# A nanobody against an Aha1-like domain

The surface this nanobody covers is made of helix, loop and strand residues, and combines a hydrophobic patch rich in phenylalanine with acidic side chains on the loops. It belongs to a Bacteroidota protein, the activator of Hsp90 ATPase homologue 1/2-like C-terminal domain-containing protein. All structures and binding effects described here come from computation, not experiment.

Target sequence: MTNNIGLTKDAGWQFGVRKTLPMKLETLWETFFSDRGLPYWNEGIDEDFSTFKEYSHIRTKWRHKDFTEDANLQIRFIPSKNKDKTTISFHVDKLKNESQREVAGKYWSKVIEDLKLLLET

Starting nanobody: QVQLQESGGGLVQPGGSLRLSCAASGFTSVLYRMSWVRQAPGEGREWVSTISLISGKIYYADSVKGRFTIARDNVKNTLYLLMDSLKSDDTAVYYCARQFIPNPEYEYWGQGTQVTVSS

In silico complex, binder last:
């Protein structure tokens, strides 16, 4: 590892993306975890979540189809002070190199954009 | 109100087929596994098959592999068990059950539907 961007000793390469959407926490959470939302995010997800906090966050393993090993994924939902907006946040760590970080970044950025479009219907 | 309602049971001869249905209502979340569990007279409950709503992974008990097929119609929110090559040992009340994925136990059960396989 010759580069300091996005690295910690035990976390490996990492990536985070978030977006604030104009909807309440419950609506975003329930849409995300419904048949409507599922196809946008479920690929490669280990359903045996290591952490589950309802209406807050999950932690689990995730593997992109191009990876040979699992990465760590956290999905977090953060309501605004006025509760009229909610930020959805994806954080991935234990990526093996910059190339995997770029792949994960593109993947989860696309998930966010697709979810935005779903919610605009 | 979460509700699970089984149907499709009946009397059938050995070698016959049945399709069980479990109509589910009162939830839209995919954070569940859905299962078929059966209970023969005087016996404990026996797990038959499970489908995960998140991953789509499907599991069968060894006693039914190759003969039974679990499927889900997410538009109708209905779980199916297609039973082929039925044997007298398959005689039981068949229950549909739902498990919240973070938890190991079933939260909700249907009322059951009777399957009787006799010559």
């Amino acid at each position: 590892m010759t580069n300091n961007i996005g690295l910690t000793k035990d976390a490996g390469w990492q990536f985070g993306v978030r977006k604030t959407l104009p909807m309440k926490l419950e609506t975003l959470w329930e849409t995300f975890f419904s048949d409507r939302g599922l196809p946008y995010w479920n690929e490669g997800i280990d359903e045996d979540f290591s952490t589950f906090k309802e209406y807050s966050h999950i932690r689990t393993k995730w593997r992109h189809k191009d990876f040979t090993e699992d990465a760590n994924l956290q999905i977090r939902f953060i309501p605004s002070k006025n509760k009229d907006k909610t930020t959805i946040s994806f954080h991935v760590d234990k990526l093996k190199n910059e190339s995997q970080r770029e792949v994960a970044g593109k993947y989860w950025s696309k998930v966010i954009e697709d979810l935005k479009l779903l919610l605009e219907t | 109100q979460v509700q699970l309602q089984e149907s499709g049971g009946g009397l059938v001869q050995p070698g016959g087929s049945l399709r069980l249905s479990c109509a589910a209502s009162g939830f839209t979340s995919v954070l569940y596994r859905m299962s078929w569990v059966r209970q023969a007279p005087g016996e404990g409950r026996e797990w038959v098959s499970t489908i995960s709503l998140i991953s789509g992974k499907i599991y069968y008990a060894d006693s039914v592999k190759g003969r039974f097929t679990i499927a889900r119609d997410n538009v109708k929110n209905t779980l199916y068990l297609l039973m082929d090559s039925l044997k007298s040992d398959d005689t039981a009340v068949y229950y549909c059950a739902r498990q919240f994925i973070p938890n190991p136990e079933y939260e909700y059960w249907g009322q059951g539907t009777q399957v009787t396989v006799s010559s």

Residues are numbered sequentially along each chain, not by an antibody scheme. In the starting model, the binder's CDR1 lies against target F33 and its neighbours and reaches the acidic pair E47 and D48. CDR2 also meets target E47, CDR3 rests on target F52, and framework residues R72 and N74 contact target D35. Each design alters the current lead, the best binder so far, which at first is the starting nanobody.

## 1. V30->I

Binder V30, in CDR1, makes a backbone-to-backbone hydrogen bond with target F33 and nestles against F33, S34, D35 and L38. With isoleucine here, predicted affinity is far lower. The model cannot place this binder reliably, so its contacts are unknown, but the site may be too tight for even one more carbon.

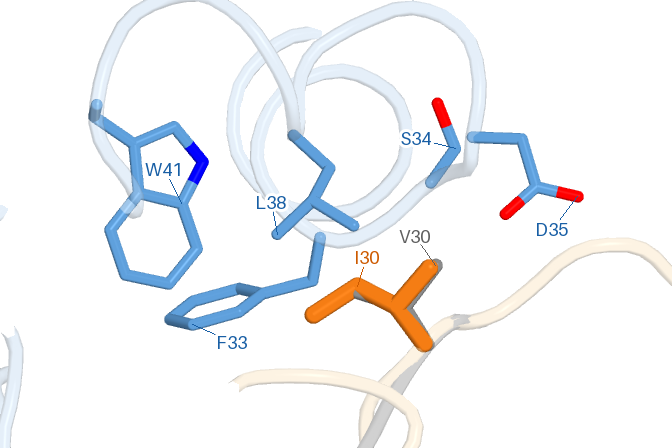
V30->I, with the old side chain in gray, the new one in orange, and target F33, S34, D35, L38 and W41 in blue. In every panel, a dashed line is a polar contact in that particular model; a bond that most other predictions lack is treated as absent in the text.

## 2. R33->H

Binder R33, also in CDR1, forms salt bridges with target E47 and D48. Histidine gives a much lower predicted affinity, and no dependable binding arrangement emerges. Being shorter and mostly uncharged at neutral pH, it probably cannot replace arginine beside these acids.

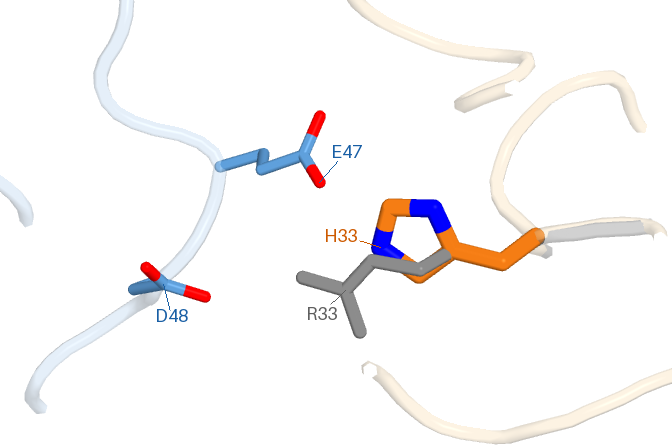
R33->H, superimposed on the earlier design's pose, with target E47 and D48.

## 3. V30->I and P102->G

This design pairs isoleucine at binder position 30, beside target F33 and L38, with glycine in place of CDR3 residue P102, which rests on target F52. Predicted affinity is far below that of the current lead.

I30 keeps valine's contacts and reaches target W41, while G102 makes no lasting contact and binder S29 loses its hydrogen bond to target F33. Design 1 suggests that isoleucine alone could account for the drop.

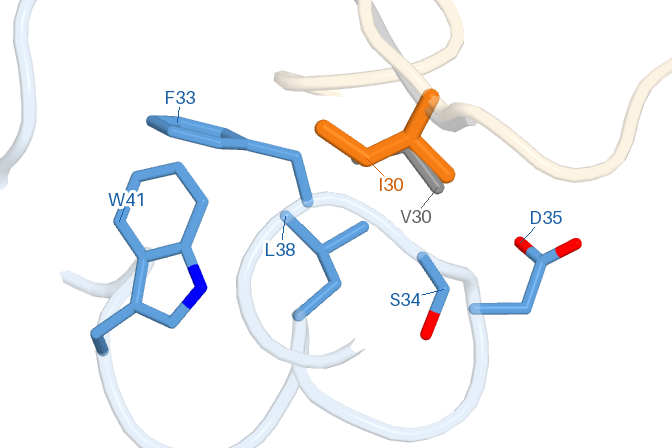
V30->I among target F33, S34, D35, L38 and W41.

## 4. L31->V and F100->Y

Binder L31, in CDR1, touches target F33, F49 and F52, while binder F100, in CDR3, leans on F52. Together the changes lower predicted affinity sharply.

Y100 still meets target F52, but V31 no longer reaches F49. Binder S29 loses its hydrogen bond, and binder S55 settles against target E47. Poorer filling of the aromatic patch is a plausible cause, although the two changes cannot be separated.

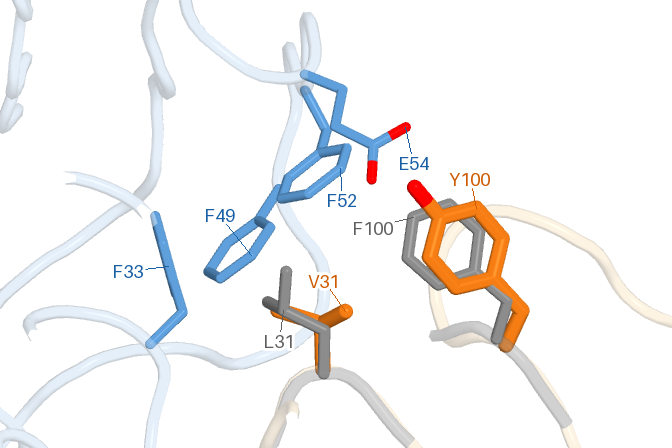
L31->V and F100->Y with target F33, F49, F52 and E54.

## 5. S55->T and Y59->R

Both changes lie in CDR2, where S55 hydrogen-bonds to target E47 and Y59 has no persistent target contact. Predicted affinity is higher, and this design becomes the current lead.

T55 keeps the hydrogen bond and also presses against E47, whereas R59 stays out of contact. Binder I54 no longer lies against E47, and the S29 hydrogen bond disappears. Threonine's methyl group may improve the fit, or arginine's charge may suit the acidic surface, but neither is tested alone.

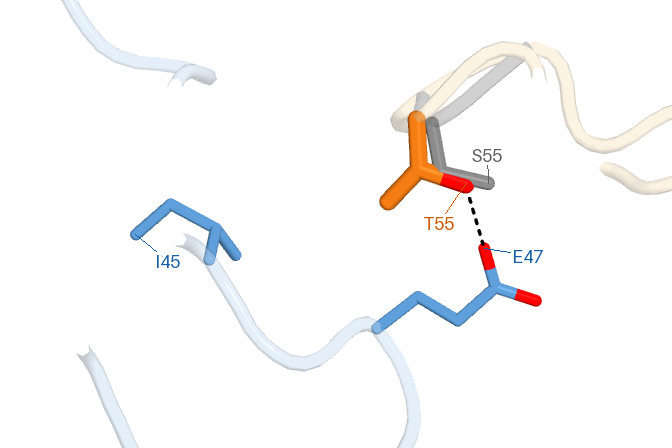
S55->T beside target I45 and E47.

## 6. P102->L

Leucine replaces the CDR3 proline that touches target F52. The result is a higher predicted affinity, so the change is carried forward. L102 contacts target D48 and F49 as well as F52, suggesting that its longer hydrophobic side chain covers more of the patch than proline's compact ring.

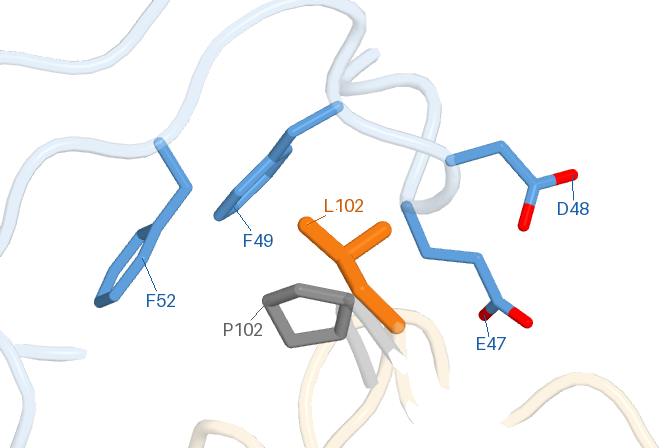
P102->L with target E47, D48, F49 and F52.

## 7. V30->K

Lysine takes the place of binder V30 against target F33, S34, D35 and L38. Predicted affinity is much lower. K30 retains valine's contacts and adds a salt bridge to D35, so the contacts alone do not explain the loss. Fitting a long, charged side chain into a snug, partly hydrophobic site may cost more than the bridge returns.

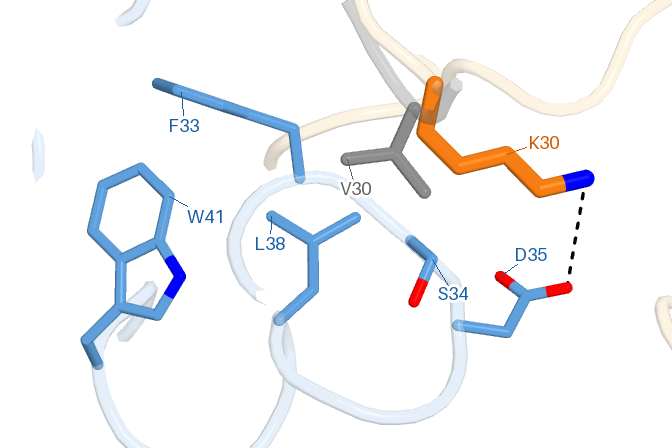
V30->K among target F33, S34, D35, L38 and W41.

## 8. S52->D

Binder S52, in CDR2, hydrogen-bonds to target E47. Aspartate here leaves predicted affinity far lower, with no trustworthy model of the complex. The likely reason is that it removes a hydrogen-bond donor and sets a negative charge beside the glutamate.

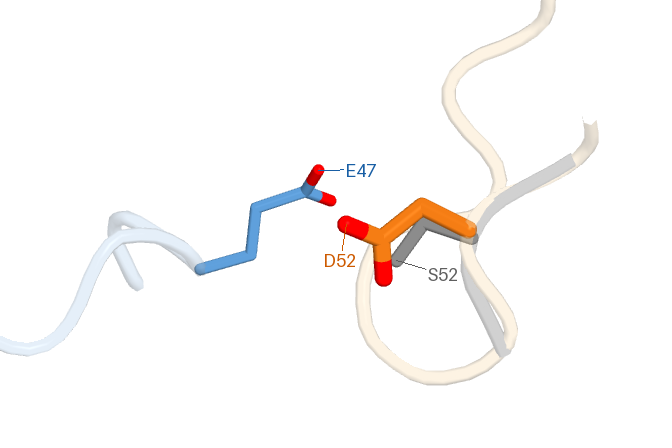
S52->D, superimposed on the earlier design's pose, with target E47.

## 9. E107->D

Binder E107, in CDR3, makes no sustained contact with the target. Shortening it to aspartate gives a higher predicted affinity, and D107 joins the current lead. The new residue has no steady partner on the target either, so contacts do not explain the gain. An indirect effect on the loop's shape is possible.

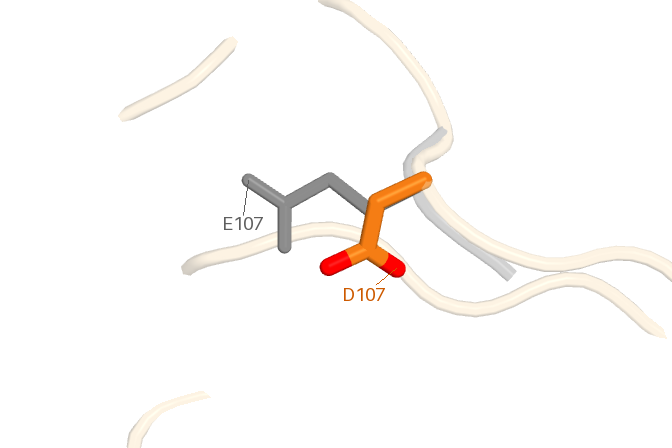
E107->D, with no target residue near enough to be drawn.

## 10. L31->W

Tryptophan replaces the binder leucine that sits among target F33, F49 and F52. Predicted affinity is lower than for the current lead.

W31 keeps those partners and adds target W29, while binder I54 and T55 gain contacts with target L38 and I45, respectively. However, binder V30 loses its backbone hydrogen bond and L102 loses target D48. The bulky ring appears to shift how the binder sits, outweighing the added contacts.

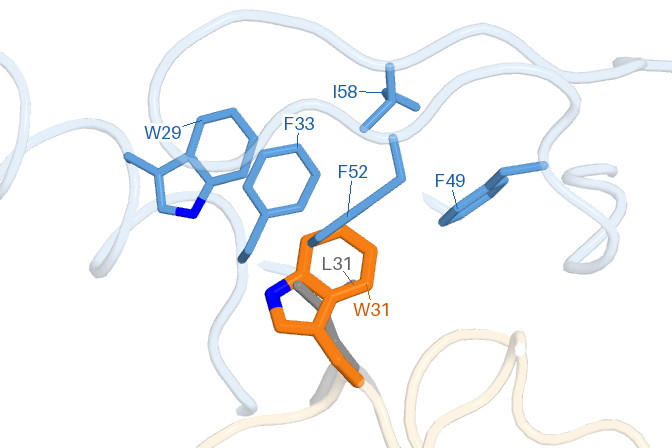
L31->W with target W29, F33, F49, F52 and I58.

## 11. T55->D

Binder T55 both hydrogen-bonds to target E47 and lies against it. With aspartate, predicted affinity is lower. D55 remains against E47 but without the hydrogen bond, and the neighbouring negative charges probably repel, as proposed for design 8.

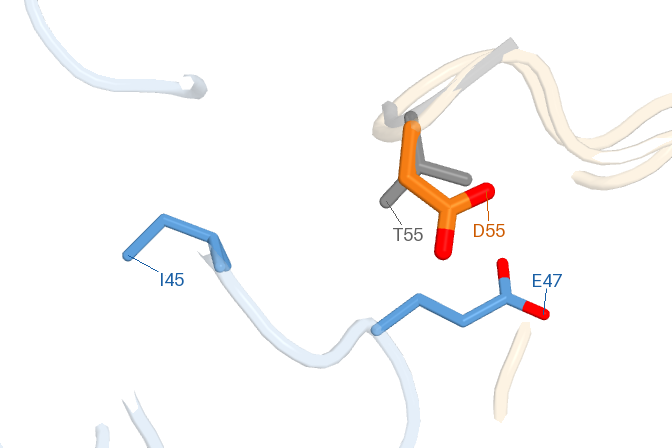
T55->D beside target I45 and E47.

## 12. V30->W

This change puts the largest side chain where binder V30 meets target F33, S34, D35 and L38. Predicted affinity falls steeply. The backbone hydrogen bond survives, but W30 rests only on S34 and D35, and binder R72 and N74 both lose hold of D35. The ring seems too large for valine's niche and may displace the nearby framework.

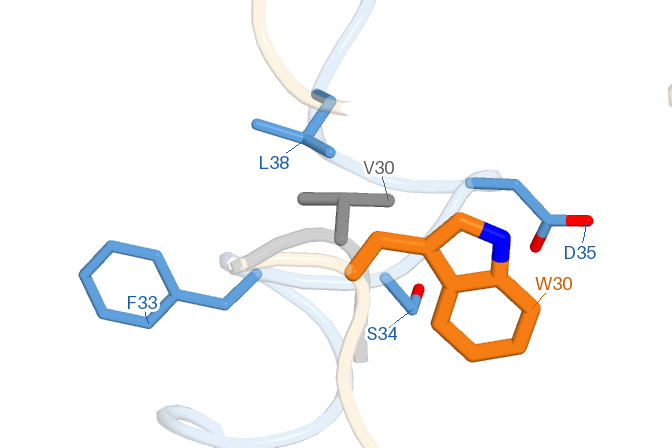
V30->W with target F33, S34, D35 and L38.

## 13. T55->S and L102->G

Two binder side chains shrink: T55, which engages target E47, and L102, which covers target D48, F49 and F52. The pair has a lower predicted affinity. S55 keeps only the hydrogen bond, and G102 makes no stable contact. Lost packing at either position, or both, is the likely cause.

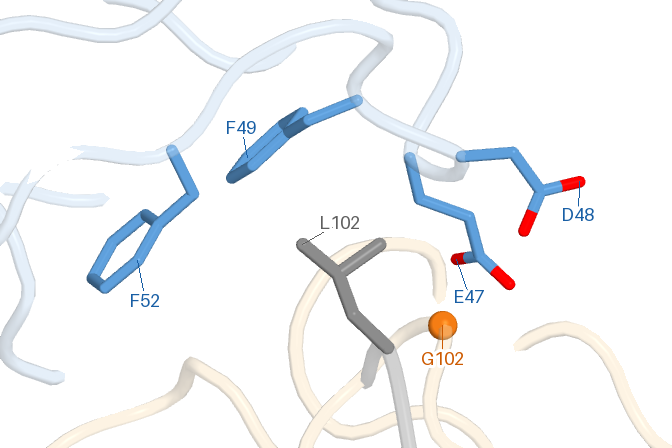
L102->G with target E47, D48, F49 and F52.

## 14. I54->Y and L102->M

In the current lead, CDR2 residue I54 touches target F49 and hydrogen-bonds through its backbone to target N42. Binder L102 spans target D48, F49 and F52. Changing both makes predicted affinity far lower. The binder's placement is too uncertain to read contacts from, and neither change can be singled out.

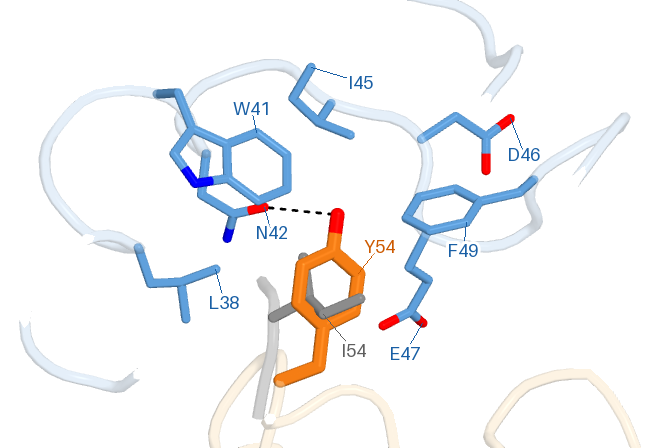
I54->Y near target L38, W41, N42, E47 and F49.

## 15. T28->N and I54->Y

Binder T28, in CDR1, only grazes target F33, S34 and D35, while binder I54 meets target N42 and F49. This combination also has a much lower predicted affinity.

N28 remains peripheral, now brushing target E30 too. Y54 contacts target L38, W41, N42, E47 and F49 and hydrogen-bonds to N42, but binder R33 loses its salt bridge to D48. Tyrosine, shared with design 14, may crowd this region, though it is never tested alone.

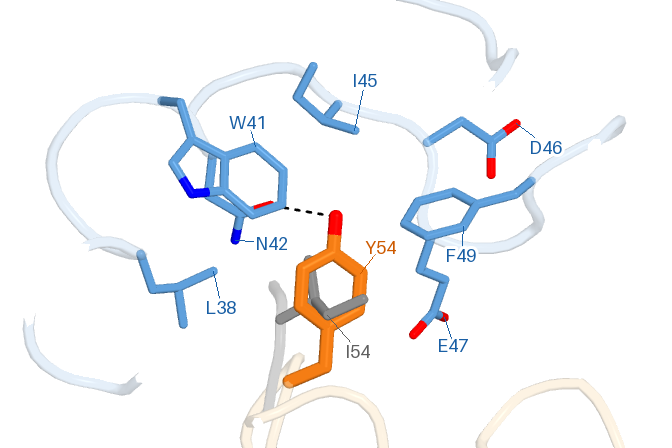
I54->Y with target L38, W41, N42, E47 and F49.

## 16. R33->D

This change reverses the charge of the binder arginine that bridges target E47 and D48. Predicted affinity is far lower. D33 finds no steady partner, binder L102 loses target D48 and F49, and binder N74 loses target D35. Together with design 2, this suggests that a long, positive side chain here helps anchor the wider interface.

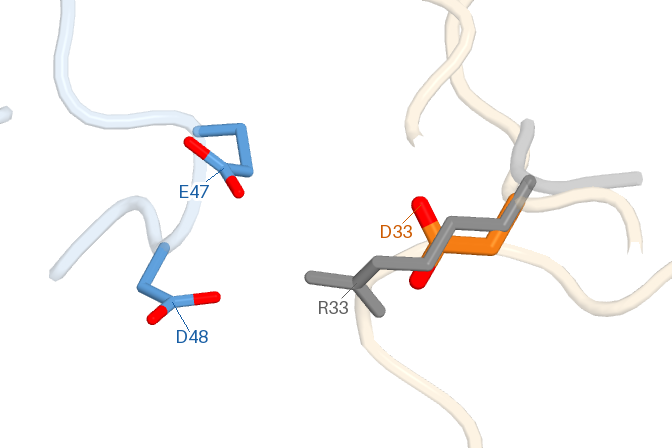
R33->D with target E47 and D48.

## 17. S52->Y and I54->T

In CDR2, S52 hydrogen-bonds to target E47, and I54 contacts target N42 and F49. Replacing both lowers predicted affinity.

Y52 lies against E47 without the hydrogen bond, and T54 keeps the backbone bond to N42 but loses F49. Binder K57 gains a salt bridge to E47, while binder R33 loses its bridges to E47 and D48. The new pairing apparently fails to compensate, and either change could be responsible.

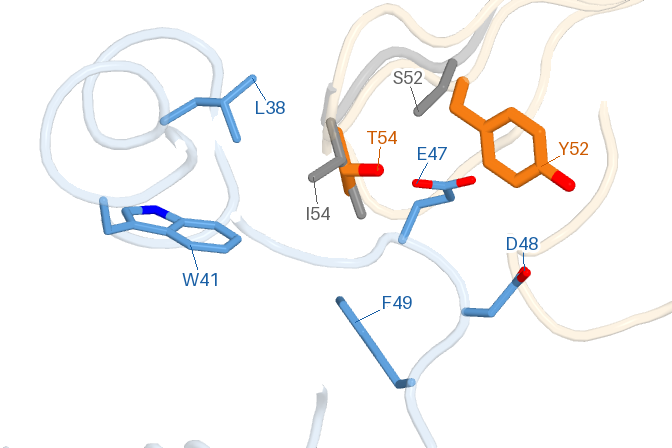
S52->Y and I54->T with target L38, W41, E47, D48 and F49.

## 18. V30->Y and L102->W

Aromatic residues replace binder V30, beside target F33, S34, D35 and L38, and binder L102, on target D48, F49 and F52. Predicted affinity is much lower, and the current lead stands.

Y30 keeps the backbone hydrogen bond but no longer nestles against target F33 or L38. W102 loses target D48, and binder L31 loses target F49. The resemblance to design 12 points to excess bulk at position 30, although W102 may contribute.

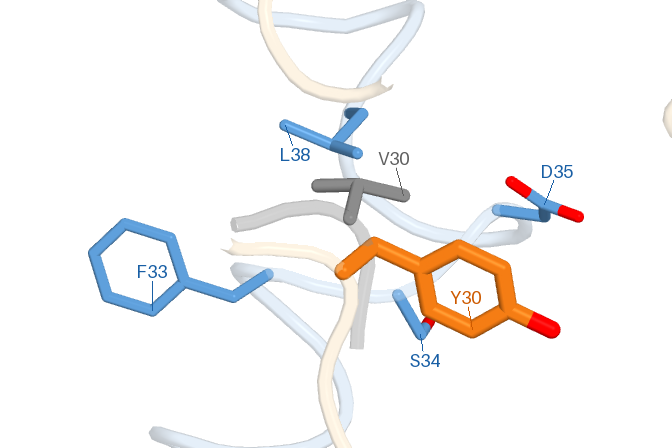
V30->Y with target F33, S34, D35 and L38.

## What the target wants from a binder

The best of the series is design 9, which carries S55->T, Y59->R, P102->L and E107->D. Its predicted affinity is far higher than that of the starting nanobody, and its interface is modelled with confidence.

Final sequence: QVQLQESGGGLVQPGGSLRLSCAASGFTSVLYRMSWVRQAPGEGREWVSTISLITGKIRYADSVKGRFTIARDNVKNTLYLLMDSLKSDDTAVYYCARQFILNPEYDYWGQGTQVTVSS

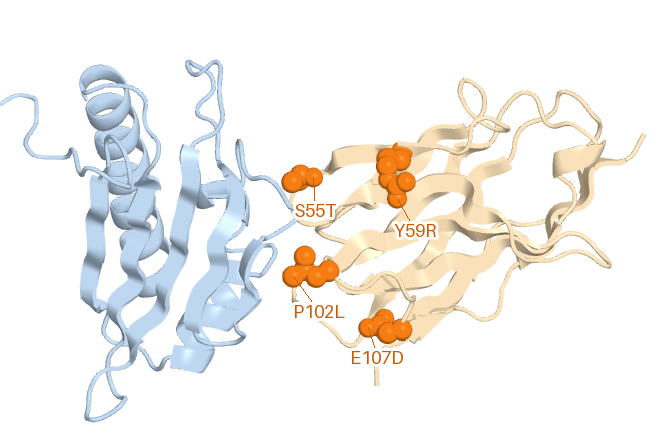
The whole final complex, with the target in pale blue, the binder in pale orange and the side chains that differ from the start as orange spheres.

On the hydrophobic patch, the predictions favor aliphatic side chains of closely matched size. Binder V30 fits beside target F33 and L38, L31 lies among target F33, F49 and F52, and L102 covers target D48, F49 and F52. Binder I54 and F100 complete this packing, and the I54 backbone holds target N42.

At the acidic loops, they favor positive charges and small hydroxyl donors. Binder R33 pairs with target E47 and D48, while binder S52 and T55 hydrogen-bond to E47 and I101 rests against it. Binder R72 and N74 hold target D35, though neither is varied. Binder D107 is favored for reasons the contacts do not show, and the contribution of R59 is unresolved.

The predictions argue against enlarging binder V30, placing acids at positions 33, 52 or 55, and putting tryptophan at 31. Less certainly, because the changes come in pairs, they also disfavor tyrosine at 52 or 54 and glycine at 102. Extra contacts appear to be worth little here when they cost the existing hydrogen bond of V30 or the salt bridges of R33.